Redesigning a minibinder against a Sel1 repeat protein

The target is a Sel1 repeat family protein from Rheinheimera.

Target sequence: MKMLMTLTAVLLSSQVFASAPEEVVIKDFEYTNKYELALRQTKHSDKGKAFPVLLEYAKYGEKLAQYMVGTFYLSGIGTEANPTEGLIWIGTALEQRTAEWQRTYDNITAKLPDDQKAMLNDLVKKRIELYGVQAQKMSCRNEAAVMGSNKRYHVCTKIRDGAQRVTVVKYPNS

Starting minibinder sequence: MIKYSNKVEITPESEDYSYDELIKLQKSIIKFLLENEEYFEEKFDFIFNGGYKDDDGNIVPYL

Computed backbone of the complex, before any changes:
Amino acid sequence: MKMLMTLTAVLLSSQVFASAPEEVVIKDFEYTNKYELALRQTKHSDKGKAFPVLLEYAKYGEKLAQYMVGTFYLSGIGTEANPTEGLIWIGTALEQRTAEWQRTYDNITAKLPDDQKAMLNDLVKKRIELYGVQAQKMSCRNEAAVMGSNKRYHVCTKIRDGAQRVTVVKYPNS
Amino acid sequence: MIKYSNKVEITPESEDYSYDELIKLQKSIIKFLLENEEYFEEKFDFIFNGGYKDDDGNIVPYL
Repeated sequence: MKMLMTLTAVLLSSQVFASAPEEVVIKDFEYTNKYELALRQTKHSDKGKAFPVLLEYAKYGEKLAQYMVGTFYLSGIGTEANPTEGLIWIGTALEQRTAEWQRTYDNITAKLPDDQKAMLNDLVKKRIELYGVQAQKMSCRNEAAVMGSNKRYHVCTKIRDGAQRVTVVKYPNS
Repeated sequence: MIKYSNKVEITPESEDYSYDELIKLQKSIIKFLLENEEYFEEKFDFIFNGGYKDDDGNIVPYL
């Protein structure tokens, strides 16, 4: 009786937290400073130390973080190598249309059987539902590479509110 | 030599697929990575030095 009630309570608690995303507002300076420190860490020989913070920002929707975390999973730097997880993050980062990232993804996935390509695409689509541009309150635009240039890059960034704050969406079991 | 995980996570994102399907996908990716290991080592070193090549061949730093 009590063990069954305890199991029910645990399930109800898990359902509430797992199904109830939480919006968290962060001052832009604090958000940006922590992210930039992690990005600078990737230029050091112990670059794997950046992985926990890069994963945090990948979950906040940051496309460079998603790409870098994906490459960390492929290479086993900062984490146990997990190539499927790596490709899912890289595929998620490709909401920002970045030619080099697309070439990396295509080179790895080109020879997969069609059913495995379809599975990977579906897993990426589902990841985008949690950590993608819309879910993480980002916007995308084409920006000039150099002032006055006709060459443009597709860039996705966090939306800032009128008080210089960003919003991230957290999932209790993520 | 990279030591790849011998397991996959079952998450809400992946629950439509069996463990066998997910591990088969991972093994296919691992096979390709191992067959092209030198290329990917060089590519990952380049990425971690803070840049990428654009379509014109120019190095563009991330920061």

All structures and binding outcomes described here come from computation, and none is a measurement.

In the first trial, K3R is expected to leave binding about as it is. Lysine and arginine at this binder loop position both only graze target A81, so one long, positive side chain replaces another where little is asked of it. The starting design remains the template, the best design so far, on which the next trial is built and against which it is judged.

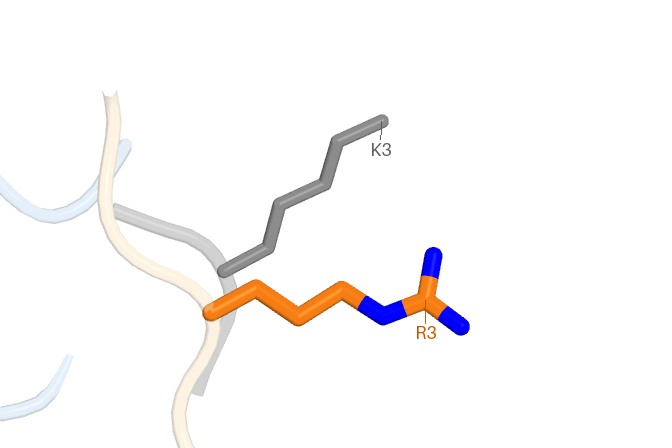
K3R in close-up, with the old side chain gray and the new one orange; target residues, blue in the close-ups, are too distant to appear here. The close-ups each come from a single predicted structure, whose polar contacts are dashed; the discussion ignores those that don't recur across predictions.

For I2Y/E13N/L25E, predicted binding is far lower, and the model cannot place the binder with confidence. In the template's loops, I2 rests on target S75, while E13 lies against target K126, R127 and L130 and forms a salt bridge with R127. Binder L25, in the first helix, packs against target T84, L112, Q116 and M119. Losing the salt bridge and putting a charge into that partly hydrophobic patch could both be costly, but the trial cannot separate the three substitutions. All are discarded.

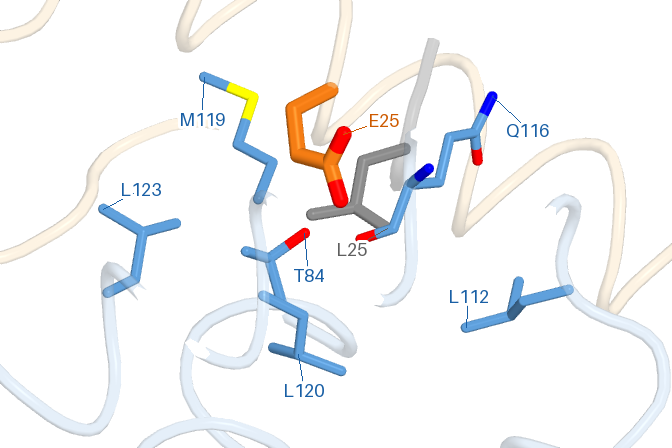
L25E, shown with target T84, L112, Q116, M119, L120 and L123.

What F40Y/E41L/K53Y does to predicted binding is strengthen it. In the binder's first helix, Y40 leans on target I108 as phenylalanine did, and position 41 has no lasting contact before or after. In the first strand, K53 had a backbone hydrogen bond to target E100, whereas Y53 only brushes E100 and R103. Binder Y39 also loses its hydrogen bond to target N107. These contacts do not explain the gain, and no single substitution can be credited. All three enter the template.

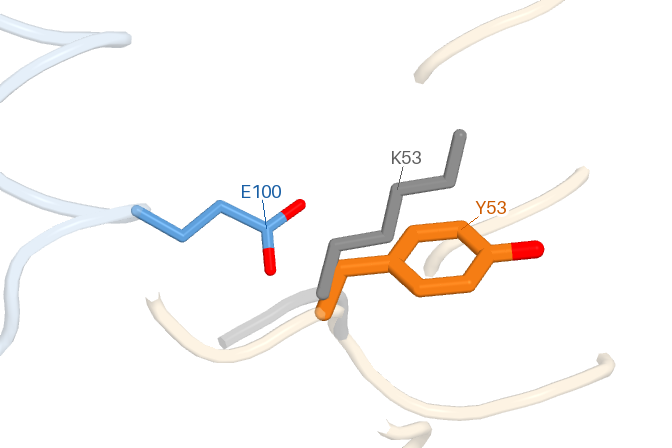
K53Y, shown with target E100.

The next trial, L25H, is classified as sharply reducing predicted affinity. No reliable binding arrangement emerges, and this time the loss belongs to position 25 alone. Histidine is flat and polar, and probably cannot replace leucine's hydrophobic fit against target L112 and M119. The same reasoning would apply to the earlier glutamate, so L25 stays.

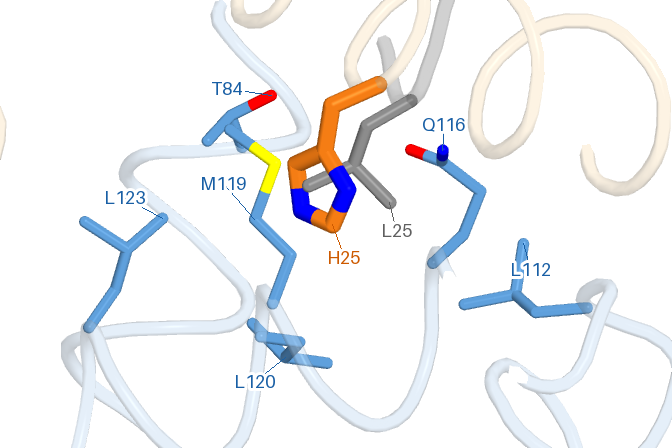
L25H, shown with target T84, L112, Q116, M119, L120 and L123.

Computed scoring of Y62F against the target places it level with the template. Either ring, in the binder's last loop, lies against target L64 and M68, which suggests that the hydroxyl contributes little in this design. A few contacts come and go elsewhere, including a gained salt bridge between binder D56 and target K151, with no net benefit. Tyrosine is retained.

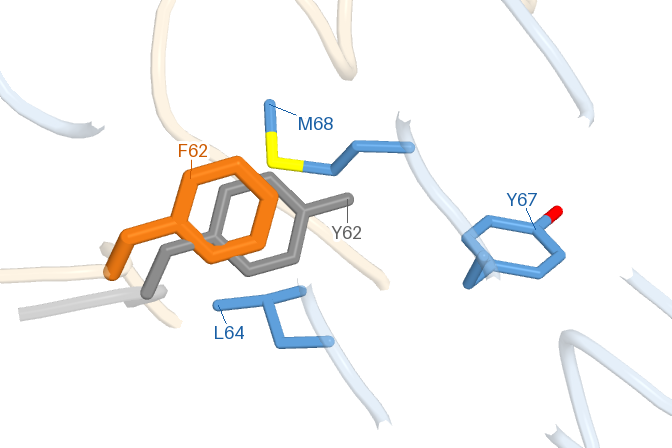
Y62F, shown with target L64, Y67 and M68.

I47F is expected to improve binding. Isoleucine, late in the binder's first helix, contacts only target Y67, while phenylalanine reaches both Y67 and M68. The larger ring plausibly covers more of this aromatic and hydrophobic surface. Nearby, binder F44 trades contact with target S75 for T104, and binder F48 loses target I77. F47 joins the template.

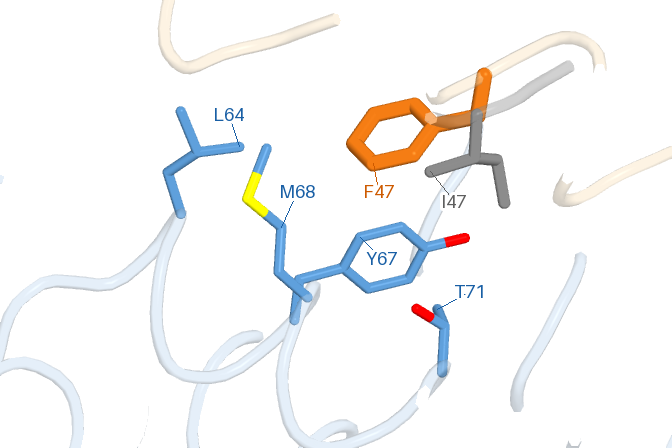
I47F, shown with target L64, Y67, M68 and T71.

For L33V, predicted binding to the target is much lower. Leucine, midway along the binder's first helix, packs against target P83 and I108, but the shorter valine makes only glancing contact with L74 and I108. The neighbors are disturbed too: binder F32 moves from target N107 and I108 to K111 and L112, and binder L25 loses L112. Hydrophobicity alone seems insufficient here without leucine's reach, and valine is also less at home in a helix. The template keeps L33.

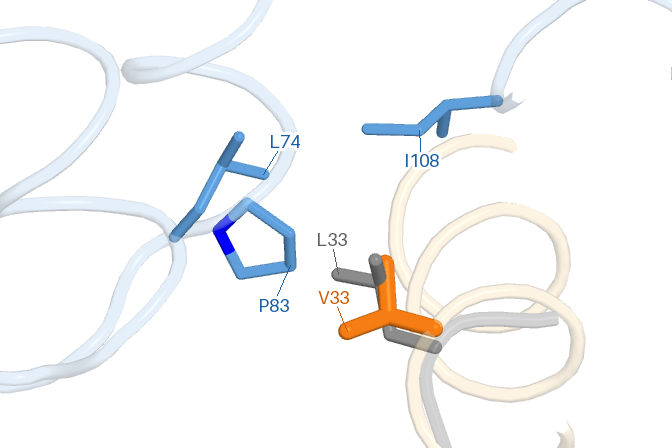
L33V, shown with target L74, P83 and I108.

What L63Y does to predicted binding is leave it essentially unchanged. The binder's last residue has no stable contact in the current template, and tyrosine there settles against target L39, K43 and L64. Added contact does not guarantee a better design, perhaps because holding a flexible chain end in place has its own cost. The substitution is not carried forward.

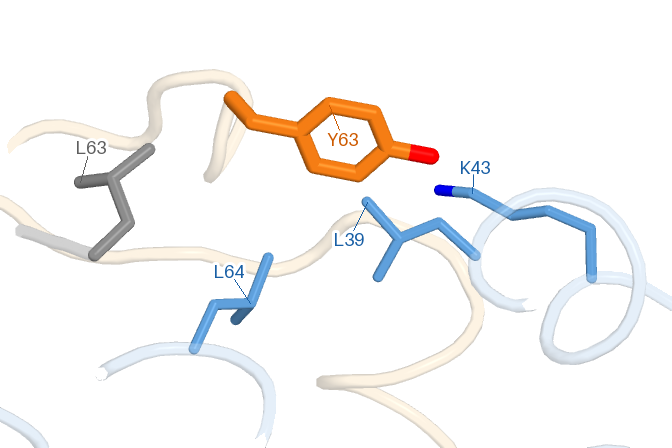
L63Y, with the old binder overlaid on the new pose and target L39, K43 and L64 drawn.

Y17A falls in the class of substitutions predicted to reduce affinity. In the loop before the binder's first helix, tyrosine lies across target M119, D122 and L123 and hydrogen bonds to D122. Alanine keeps none of this. Binder D16 moves away from the like charge of target D122, but binder E21 approaches another at target D115. The loss most likely reflects tyrosine's double service as a packing surface and a polar partner, and Y17 is kept.

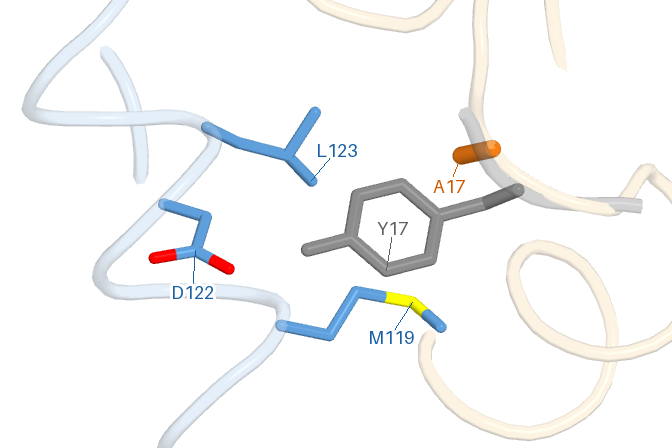
Y17A, shown with target M119, D122 and L123.

Scoring of I59K puts its predicted binding on a par with the template's. Neither residue at this position in the binder's second strand stays in contact with the target, which probably explains why a swap from hydrophobic to charged is tolerated. The template is unchanged.

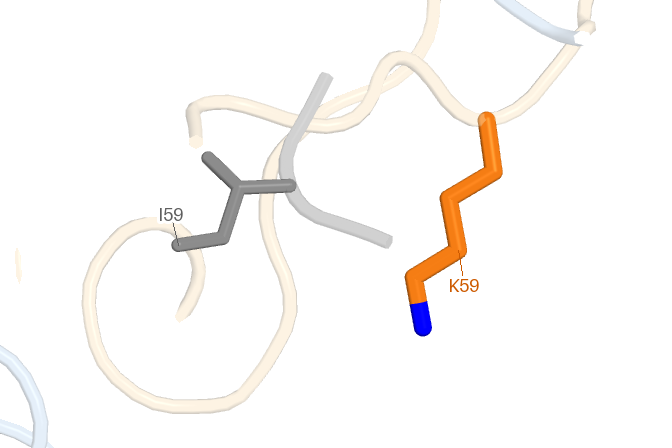
I59K, with the old binder overlaid on the new pose and no target residue near enough to draw.

L33F/F47R/Y52W is expected to weaken binding greatly. Binder F33 keeps target P83 and adds L74 and L87, but gives up I108. Binder R47 loses the hold that phenylalanine had on target Y67 and M68. In the first strand, W52 lands on target L64, Y67 and M68, where the template's Y52 had no persistent contact. The binder shifts on the target, and its F48 loses target T42 and M68. Replacing a well-packed ring with a charge is a plausible cause, though either bulky newcomer could also displace the binder. None of the three is adopted.

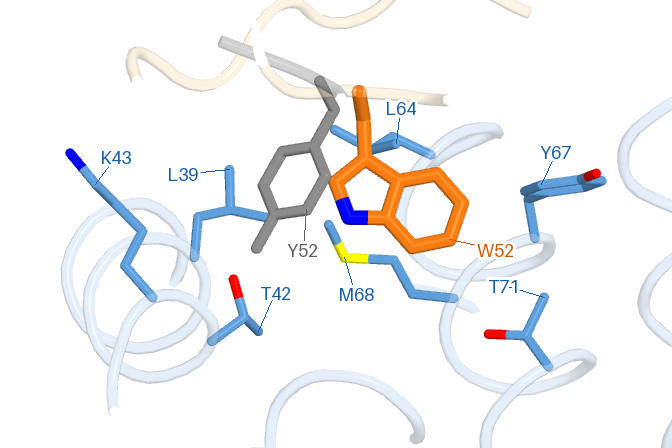
Y52W, shown with target L39, T42, K43, L64, Y67, M68 and T71.

For I29K, modelled binding is far lower, and the binder's placement becomes uncertain. Isoleucine sits one helical turn from both binder L25 and L33 and packs against target P83, T84 and L87. Lysine would presumably have to bury its charge against this largely nonpolar surface. I29 remains.

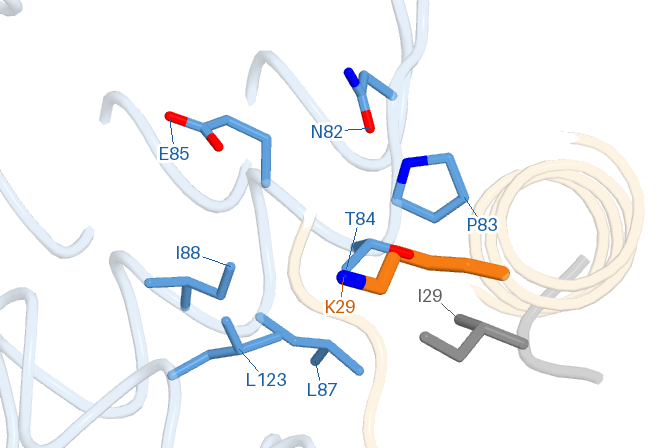
I29K, with the variant overlaid on the earlier design's pose and target N82, P83, T84, E85, L87, I88 and L123 drawn.

What Q26Y does to predicted binding is weaken it. Glutamine, in the binder's first helix, rests on target P83 and hydrogen bonds to both the backbone and the side chain of T84. Tyrosine packs against target N82 and P83 but makes neither bond. The backbone hydrogen bond between binder S5 and target A81 also disappears, as does the contact of binder E13 with target L130. This spot appears to need a well-placed amide more than a large ring, so Q26 stays.

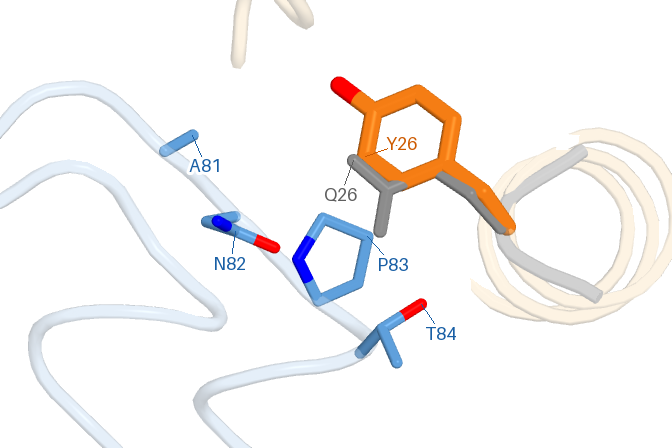
Q26Y, shown with target A81, N82, P83 and T84.

The prediction for I2L classifies it as affinity-reducing. Both isomers touch target S75, so the direct contact does not account for the difference. Elsewhere, binder Y4 gains packing and a hydrogen bond with target L74, and binder D55 pairs with target K151, while binder S5 loses its backbone bond to target A81 and binder F44 loses target T104. The change in branching may reseat the start of the chain less favorably. The template keeps I2.

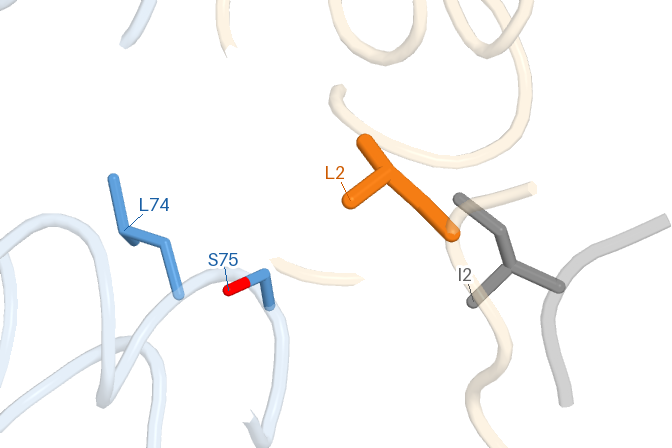
I2L, with the old binder overlaid on the new pose and target L74 and S75 drawn.

Computed scoring of I29M places it alongside the template. Methionine preserves the contacts with target P83, T84 and L87 and extends to L112, while binder F48 picks up target T71. Taken with I29K, this suggests that the site accepts a longer side chain provided it is nonpolar. With no clear gain, isoleucine is retained.

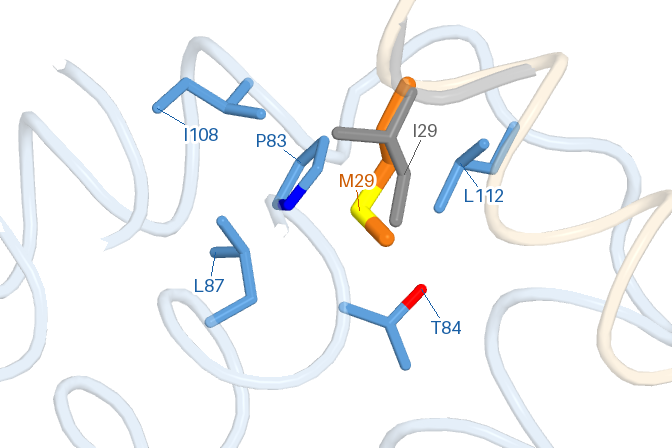
I29M, shown with target P83, T84, L87, I108 and L112.

Y40F/F47V/Y53P is expected to weaken binding severely. Binder F40 still meets target I108, and V47 still meets target Y67 and M68. Binder P53 packs against target E100, which Y53 does not steadily touch in this template. However, binder F44 loses target T104 and binder F48 loses target T42. Valine offers much less surface than phenylalanine, and proline, lacking a backbone NH, may distort the strand. Either could contribute, but the effects cannot be separated, and the set is dropped.

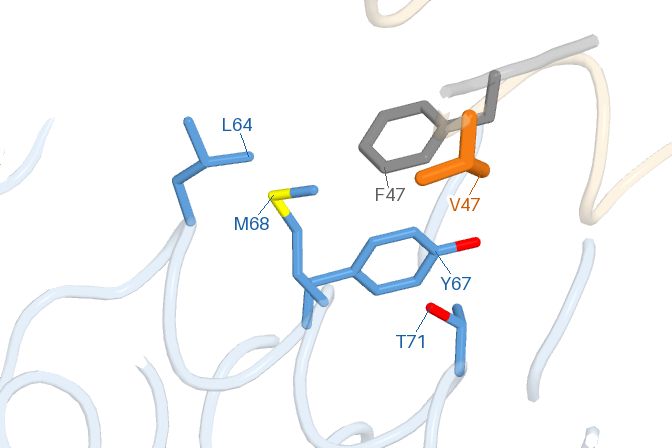
F47V, shown with target L64, Y67, M68 and T71.

For G50N, predicted binding to the target is higher. Glycine at the end of the binder's first helix makes no lasting contact, and asparagine only skims target K43. The larger changes lie elsewhere: binder Y53 gains packing and a backbone hydrogen bond with target E100, and binder Y62 gains a hydrogen bond to target T42. The benefit may therefore be indirect, with asparagine steadying the passage from helix to strand. N50 is carried forward.

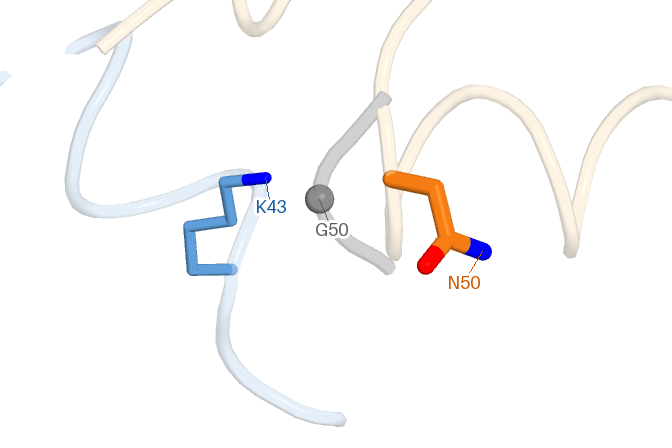
G50N, shown with target K43.

That template is the best design overall. It carries F40Y/E41L/I47F/G50N/K53Y, has a confidently modelled interface, and is predicted to bind far better than the starting design.

Final minibinder sequence: MIKYSNKVEITPESEDYSYDELIKLQKSIIKFLLENEEYYLEKFDFFFNNGYYDDDGNIVPYL

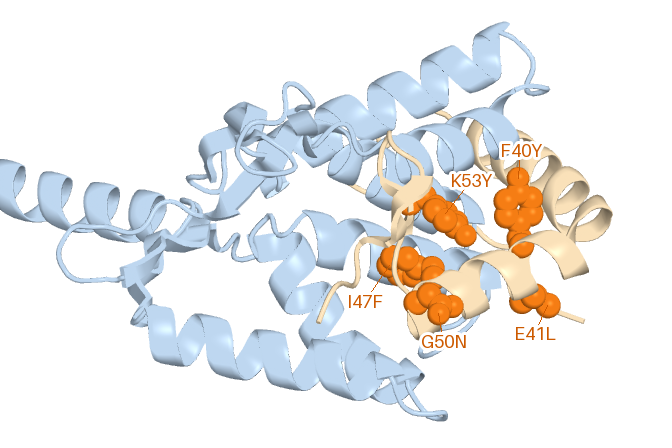
The whole final complex, with the target pale blue, the binder pale orange and the side chains that differ from the start as orange spheres.

For this target, the predictions favor a binder helix with a closely fitted hydrophobic face against target P83, T84, L87, I108, L112 and M119. That means leucine at binder positions 25 and 33, and isoleucine or methionine at 29. Farther along, they favor phenylalanine at 47 to cover target Y67 and M68. Polar support comes from binder Q26, bonded to target T84, and binder Y17, which packs against target M119 and L123 while bonding to D122. Asparagine is preferred to glycine at 50, and isoleucine to leucine at 2. The Y40/L41/Y53 combination is favored as a set, with its members' separate contributions unknown.

The predictions argue against a polar residue at binder position 25, a charge at 29, a shortened side chain at 17 or 33, and trading the hydrogen bonds of Q26 for bulk. Binder positions 3, 59, 62 and 63 tolerate the substitutions tried but gain nothing from them, so the modelled advantage lies in preserving the fitted helical face and extending packing where the target offers a suitable surface.